# Designing a minibinder against a C_GCAxxG_C_C family protein

The target is a bacterial C_GCAxxG_C_C family protein.

Target sequence: MESRVEQAIERHKRGFNCAQAVACTYCDLAGVSEDVMFRMMEGFGAGMGAMECTCGAVSGAVAVAGMKNSNGRDLANSKGKTYQLSRKITNEFREKNGSTVCKDLKGVETKQVLRSCDGCIADAAELVEKILFTQE

Starting binder sequence: SNFFNTLYGEFILELMEVYRRYGSSKPLREFIYRNGYDVDFAIGLVAYYISEMERDIRRSKGRDPKREKRLEEYIRVLEKILELL

Predicted structure:
Amino acid sequence: MESRVEQAIERHKRGFNCAQAVACTYCDLAGVSEDVMFRMMEGFGAGMGAMECTCGAVSGAVAVAGMKNSNGRDLANSKGKTYQLSRKITNEFREKNGSTVCKDLKGVETKQVLRSCDGCIADAAELVEKILFTQE
Amino acid sequence: SNFFNTLYGEFILELMEVYRRYGSSKPLREFIYRNGYDVDFAIGLVAYYISEMERDIRRSKGRDPKREKRLEEYIRVLEKILELL
């Protein structure tokens, strides 16, 4: 597929948060309307609202993994495979950037920025493409 | 007490001064942009400081009323900023 990484960054510039920017860029391939994904992911921005939890870009990426891979509520047997996808995304993001935690990435307390917001979006979007969508 | 001894502490102090001077969205957004940030990132930072100040007030349990009142004043300003962003 052609890369959509720049589309994710552009969504962020239009006022999407990091989770919305990543997840909405792939919502068509994940079978979710953009408005549903936008609303669902809003609360995951800024590391779940106050920078203390997981980077929103990573949260958006694993949301796409779930939407792509889950067999749905009537066949609740896909968690193992979905967790493997989420683990690959989070581990590779952490390996590249040194953390998956919002405040650590932004250096709020450590005073050392590990990755910019647009950098996090780009990295997470690349992982979505690489891990979820390039084996076809 | 040293919330502002963090990487973005001076930015947050200045953002509150922009709010106190202008009280509106456009000057806040312009200041954020001038610092090389986007509005989404600034919202996250403001939310972080509100959360940390609220936690500190809860842990203080009335033992330092002057400091607690000062933190409540910061929270009120930061919450107004969030409403405008």

All structures and outcomes here are computed predictions, and none has been confirmed by experiment.

## Trial 1

Would swapping the reference, initially the starting binder, for the D40->L + Y48->F + R55->I variant improve predicted binding? Binder D40 hydrogen-bonds to target H12, Y48 hydrogen-bonds to target E109, and R55 forms a salt bridge with target E52.

Result: No, a large predicted setback.

The variant cannot be placed reliably on the target. Each substitution removes a polar group from the binder's third helix, and their combined loss may be responsible.

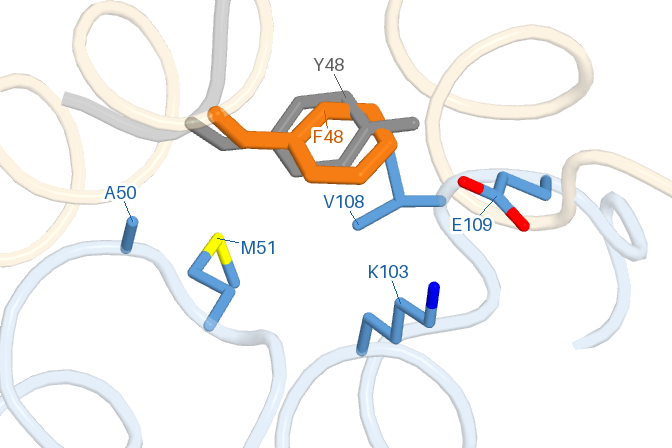
Y48->F overlaid on the reference pose, with the old side chain gray, the new one orange, and target A50, M51, K103, V108 and E109 blue. Only one of the repeated predictions is pictured each time, with dashes for its possible hydrogen bonds; the description keeps to bonds found in a majority of the models.

## Trial 2

What's the predicted binding verdict on T6->I + G44->S + A47->E? Binder T6 grazes target V108 and K111, G44 grazes target A46 and M51, and A47 lies near target G49 and A50.

Result: Unfavorable, with much weaker predicted binding.

I6 meets target K111 and S44 meets target A46, while E47 makes little contact. Binder N5 and L7 lose their hydrogen bonds to target K111 and V108, suggesting that the binder's N-terminal loop is disturbed.

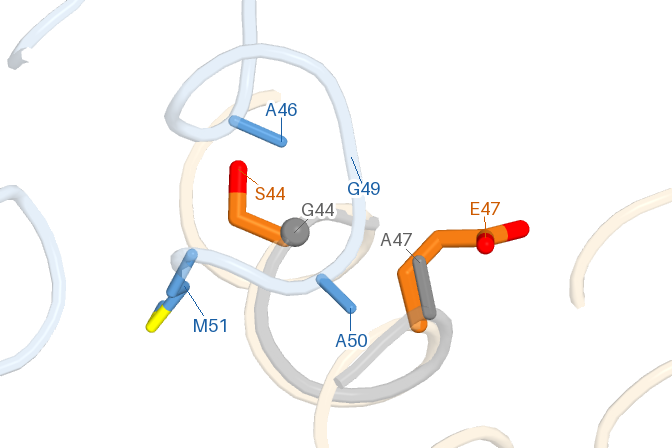
G44->S + A47->E beside target A46, G49, A50 and M51.

## Trial 3

Is the binder predicted to bind better with E10->S + Y49->F + E52->K? Binder E10 has no lasting contact, Y49 brushes target V108, and binder E52 sits near the like charges of target E52 and E109.

Result: No, about the same in the prediction, so the reference stays.

Binder K52 forms salt bridges with both glutamates but approaches positive target K103, and L7 loses its backbone hydrogen bond to target V108. These effects may cancel.

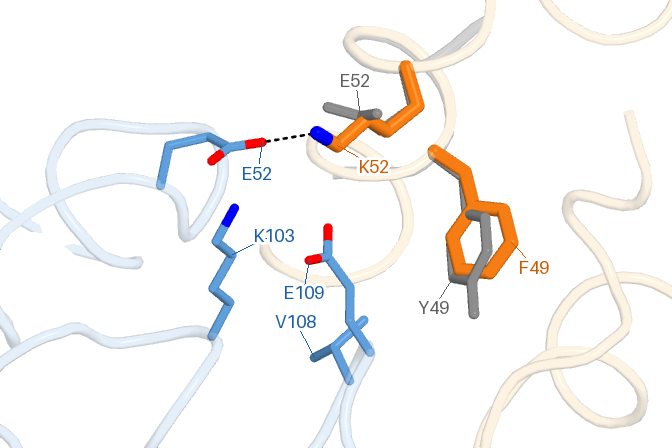
E52->K + Y49->F beside target E52, K103, V108 and E109.

## Trial 4

How does A47->M + Y49->H rate for predicted binding: helps, hurts, or neutral? Binder A47 only skims target G49 and A50, as Y49 does target V108.

Result: It is predicted to help, and becomes the reference.

M47 rests against target A50, H49 has no lasting contact, and binder T6 now settles on target V108. Methionine's longer nonpolar reach is a plausible cause, though neither substitution is tested alone.

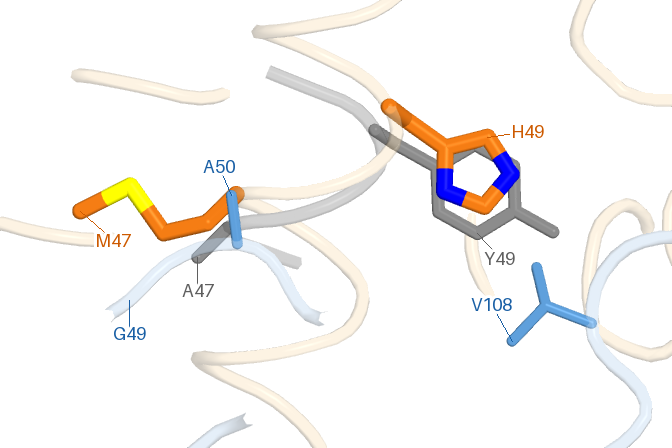
A47->M + Y49->H beside target G49, A50 and V108.

## Trial 5

If Y8->D + M47->H + S51->Y were made, would predicted binding suffer? Binder Y8 lies against target K106 and V108 and hydrogen-bonds to the K106 backbone. M47 rests on target A50, which S51 only grazes.

Result: Yes, predicted binding would suffer greatly.

Y51 reaches target A50, but D8 and H47 make only glancing contact, and binder N5 and R55 lose their polar links. Aspartate is probably too short and polar to replace the tyrosine ring.

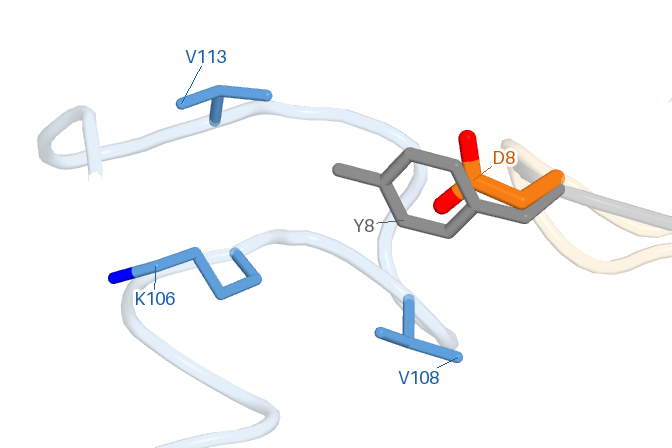
Y8->D beside target K106, V108 and V113.

## Trial 6

Is L7->M + Y48->T + S51->I a gain, a loss, or neutral for predicted binding? Binder L7 touches target G107 and K111 and pairs its backbone with target V108. Y48 covers target M51, V108 and E109, while S51 grazes target A50.

Result: A large predicted loss.

No dependable bound arrangement emerges. Small, branched threonine may leave the surface beneath Y48 uncovered, although the other substitutions could contribute.

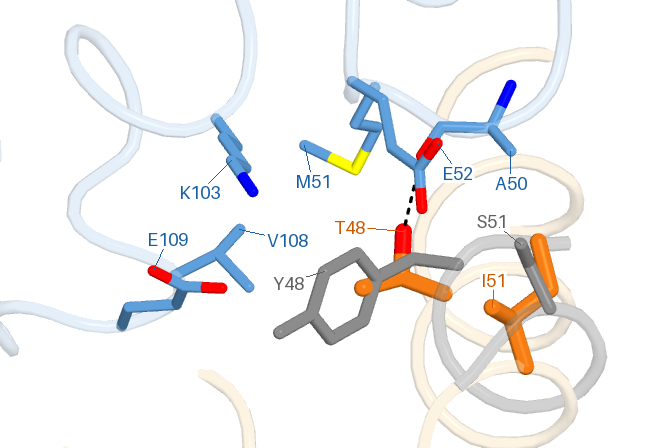
Y48->T + S51->I beside target A50, M51, E52, V108 and E109.

## Trial 7

Would swapping the reference for the L7->H + D40->E + G44->D variant improve predicted binding? Binder L7 holds the target loop around V108, D40 leans on target N17, and G44 skims target A46 and M51.

Result: No, a large predicted setback.

H7 keeps the backbone hydrogen bond, E40 shifts to target G15, and D44 presses on target A46 and M51. Placing a charge against these nonpolar residues is likely costly.

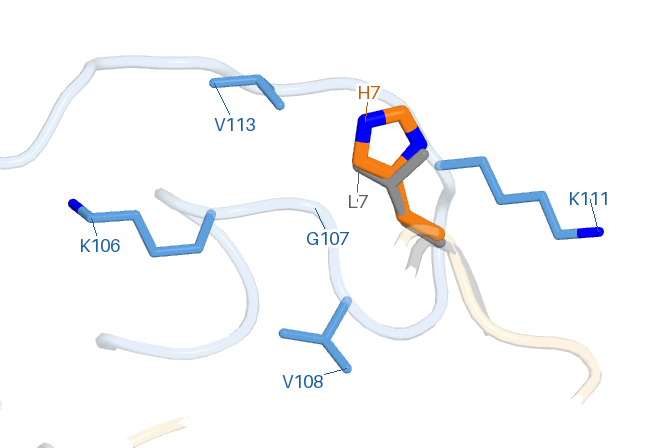
L7->H beside target K106, G107, V108, K111 and V113.

## Trial 8

What's the predicted binding verdict on F3->P + S24->K + Y33->R? Binder F3 and S24 lie in loops and Y33 in the second helix, all without sustained target contact.

Result: Favorable, with stronger predicted binding. This becomes the reference.

The new residues also stay off the target. Binder D38 now touches target H12, though it nears the like charge of target D118. The contacts do not clearly explain the gain.

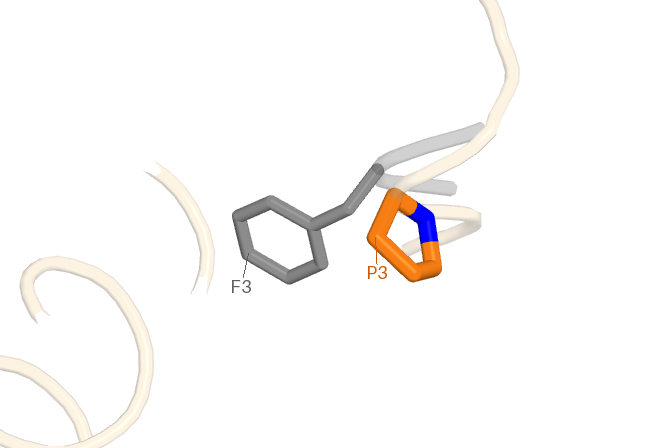
F3->P, with no target residue near enough to draw.

## Trial 9

Is the binder predicted to bind better with T6->Q + L7->E? Binder T6 rests on target V108, while L7 bonds to that residue's backbone and touches target G107 and K111.

Result: No, it is predicted to bind much worse.

Q6 only grazes target K111, and E7 disengages. Binder N5 takes over the backbone pairing with target V108, suggesting that the loop slips out of register.

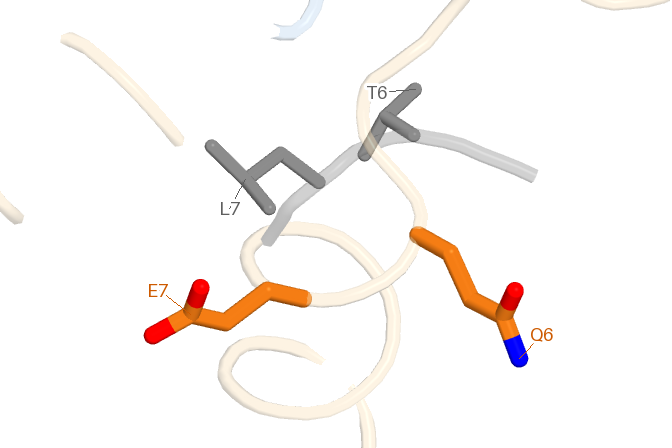
L7->E + T6->Q with the old binder overlaid on the new pose and no target residue near enough to draw.

## Trial 10

How does F41->E + G44->A + M47->A rate for predicted binding: helps, hurts, or neutral? Binder F41 lies against target K106 and C117, G44 skims target A46 and M51, and M47 touches target A50.

Result: It is predicted to hurt.

E41 forms a salt bridge with target K106, A44 meets target A46 and M51, and binder A47 makes only faint contact. The new charge pair apparently cannot repay the lost nonpolar bulk or possible crowding at position 44.

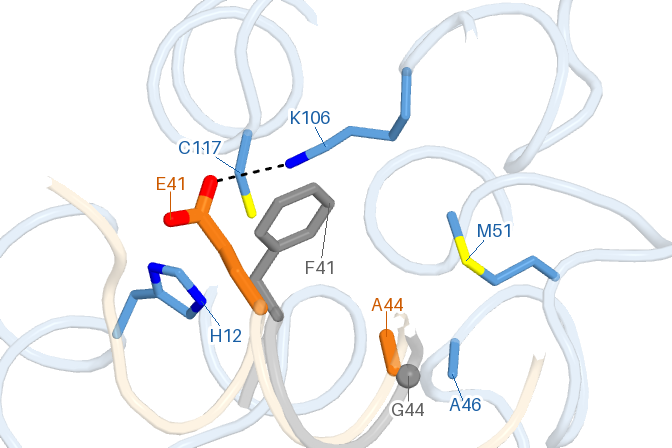
F41->E + G44->A beside target H12, A46, M51, K106 and C117.

## Trial 11

If L7->R + Y8->I were made, would predicted binding suffer? Binder L7 and Y8 lie along a target loop, hydrogen-bonding to its backbone at V108 and K106, respectively.

Result: Yes, predicted binding would suffer greatly.

R7 has no lasting contact, I8 keeps only target V108, and binder N5 and T6 lose their holds. Arginine may be repelled by the nearby target lysines, and isoleucine lacks tyrosine's hydroxyl.

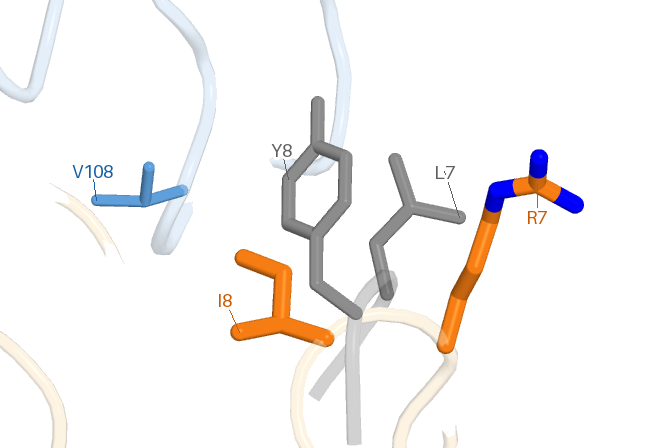
L7->R + Y8->I near target V108, with the old binder overlaid on the new pose.

## Trial 12

Is D40->W + F41->W + L45->Y a gain, a loss, or neutral for predicted binding? Binder D40 engages target H12 and N17, F41 meets target K106 and C117, and L45 rests on target M51.

Result: A large predicted loss.

The binder's placement becomes uncertain. Every substitution adds bulk to the same helix face, which may no longer fit against the target.

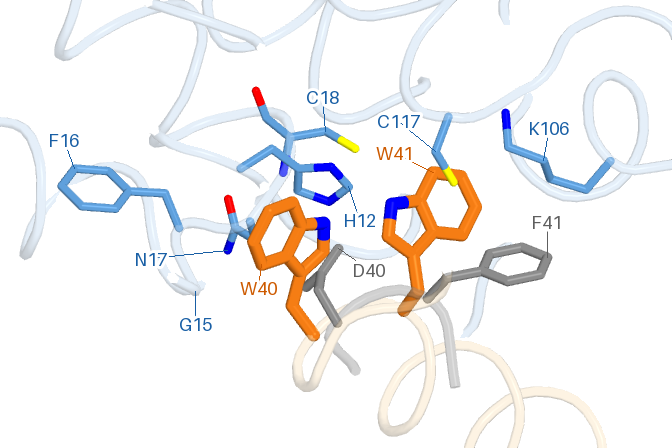
D40->W + F41->W overlaid on the reference pose, beside target H12, N17, K106 and C117.

## Trial 13

Would swapping the reference for the D40->L + M47->Q + R55->T variant improve predicted binding? Binder D40 hydrogen-bonds to target H12, M47 touches target A50, and R55 pairs with target E52.

Result: No, a large predicted setback.

There is no trustworthy placement from which to read contacts. Trial 1 shares D40->L and the loss of R55, so either could matter; leucine cannot replace aspartate's side-chain hydrogen bond.

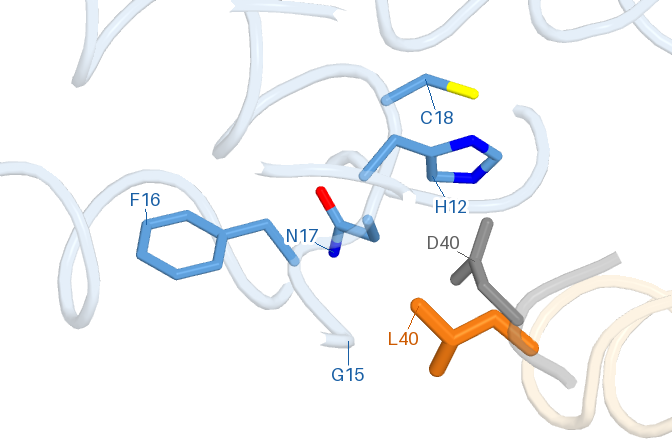
D40->L overlaid on the reference pose, beside target H12, G15, F16, N17 and C18.

## Trial 14

What's the predicted binding verdict on L7->F + D40->E + Y48->I? Binder L7 pairs with the target V108 backbone, D40 engages target H12 and N17, and Y48 spans target M51, V108 and E109.

Result: Unfavorable, with much weaker predicted binding.

The variant finds no convincing position on the target. Because the charges are unchanged, side-chain length and shape probably matter at one or more of these sites.

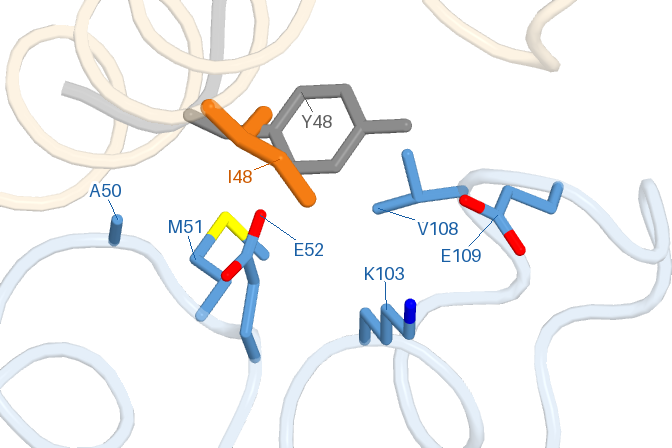
Y48->I beside target A50, M51, E52, V108 and E109.

## Trial 15

Is the binder predicted to bind better with Y8->W + D38->W? Binder Y8 touches target K106 and V108. D38, in a binder loop, hydrogen-bonds to target H12 near target D118.

Result: No, it is predicted to bind much worse.

W8 keeps the hydrogen bond to the target K106 backbone but no longer lies against that residue, and W38 loses target H12. Tryptophan may be too bulky at either site.

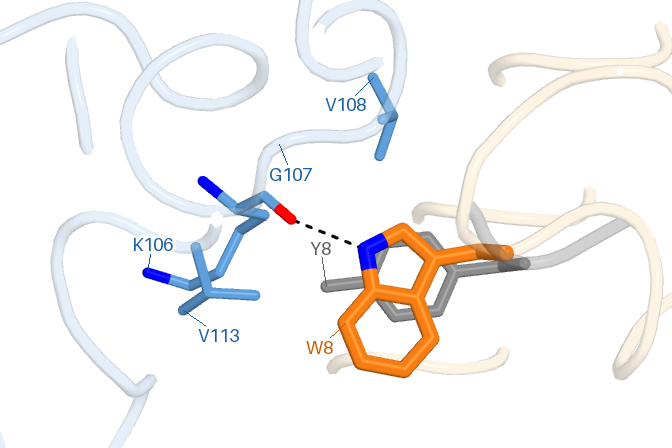
Y8->W beside target K106, G107, V108 and V113.

## Trial 16

How does D38->S + S51->N + E52->K rate for predicted binding: helps, hurts, or neutral? Binder D38 bonds to target H12 near acidic target D118, S51 grazes target A50, and binder E52 lies near target E52 and E109.

Result: It is predicted to help, and becomes the reference.

S38 keeps the hydrogen bond, N51 makes faint contact, and K52 has no steady partner. Binder F41 gains target M51, and M47 gains target G49. Reduced charge repulsion is a likely contributor, although E52->K brings no net gain with its partners in trial 3.

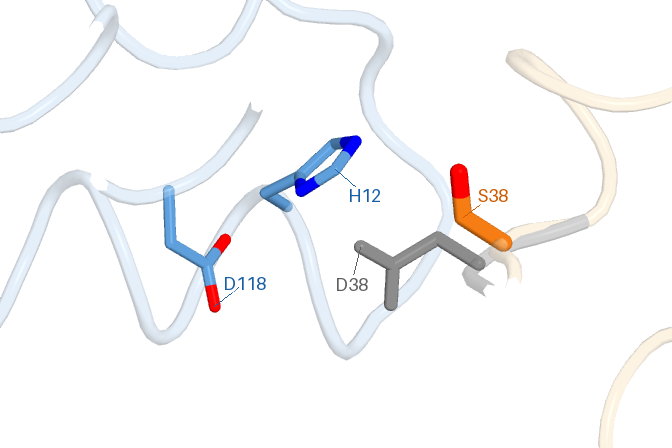
D38->S beside target H12 and D118.

## Trial 17

If M47->Q + Y48->W + R55->L were made, would predicted binding suffer? Binder M47 covers target G49 and A50, Y48 spans target M51, E52, V108 and E109, and R55 pairs with target E52.

Result: No, predicted binding would hold steady. The reference stays.

Q47 still touches target A50, and L55 loses the salt bridge. W48 covers much the same surface as tyrosine and hydrogen-bonds to target E52 instead of E109, which may compensate.

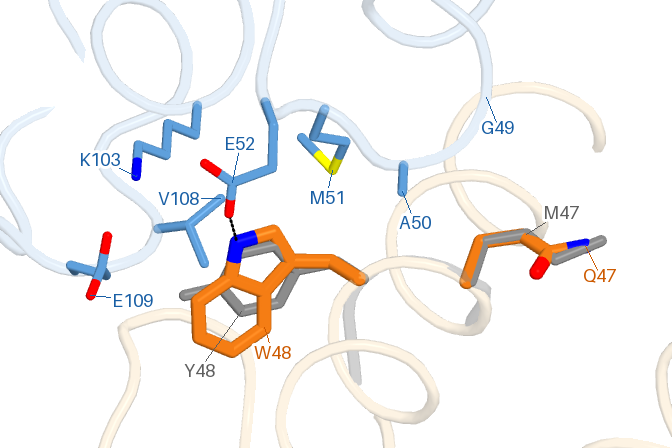
Y48->W + M47->Q beside target G49, A50, M51, E52, V108 and E109.

## Trial 18

Is N5->D + L7->Q + R55->L a gain, a loss, or neutral for predicted binding? Binder N5 hydrogen-bonds to target K111, L7 lies against target G107, V108 and K111, and R55 pairs with target E52.

Result: A predicted loss, so the reference stays.

D5 forms a salt bridge with target K111, and Q7 keeps the backbone hydrogen bond but leaves target G107. L55 disengages, and binder F41 and M47 lose some contact. Poorer nonpolar fit may outweigh the gains.

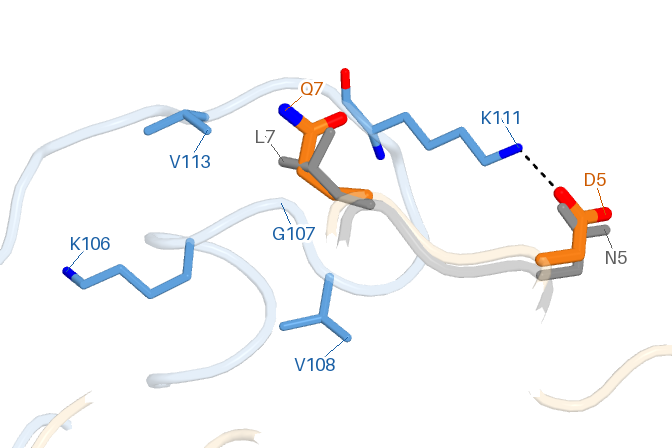
L7->Q + N5->D beside target K106, G107, V108, K111 and V113.

## What this target wants

The best design comes from trial 16 and is predicted to bind far better than the start, with a confidently modelled interface. It carries F3->P + S24->K + Y33->R + D38->S + A47->M + Y49->H + S51->N + E52->K.

Final binder sequence: SNPFNTLYGEFILELMEVYRRYGKSKPLREFIRRNGYSVDFAIGLVMYHINKMERDIRRSKGRDPKREKRLEEYIRVLEKILELL

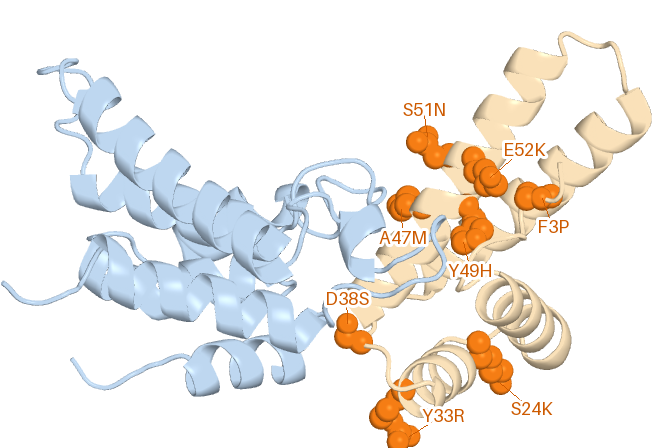
The final complex, with the target pale blue, the binder pale orange, and side chains that differ from the start as orange spheres.

Because substitutions always come in groups, preferences at single positions are inferences. In the binder's N-terminal loop, the predictions favor leucine at 7 and tyrosine at 8, fitted against target K106 through V108, with N5 hydrogen-bonding to target K111.

Along the binder's third helix, they favor aspartate at 40 for target H12 and N17, glycine at 44, and nonpolar F41, L45 and M47 across target C117, M51 and A50. Binder position 48 appears to need an aromatic ring that can donate a hydrogen bond, either tyrosine or tryptophan. The R55 salt bridge seems dispensable in at least one setting. Just before this helix, a small neutral serine at 38 suits target H12.

The predictions argue against charged residues at binder positions 7 and 8, added bulk at 38, 40 and 44, and acidic side chains facing target E52, E109 or D118.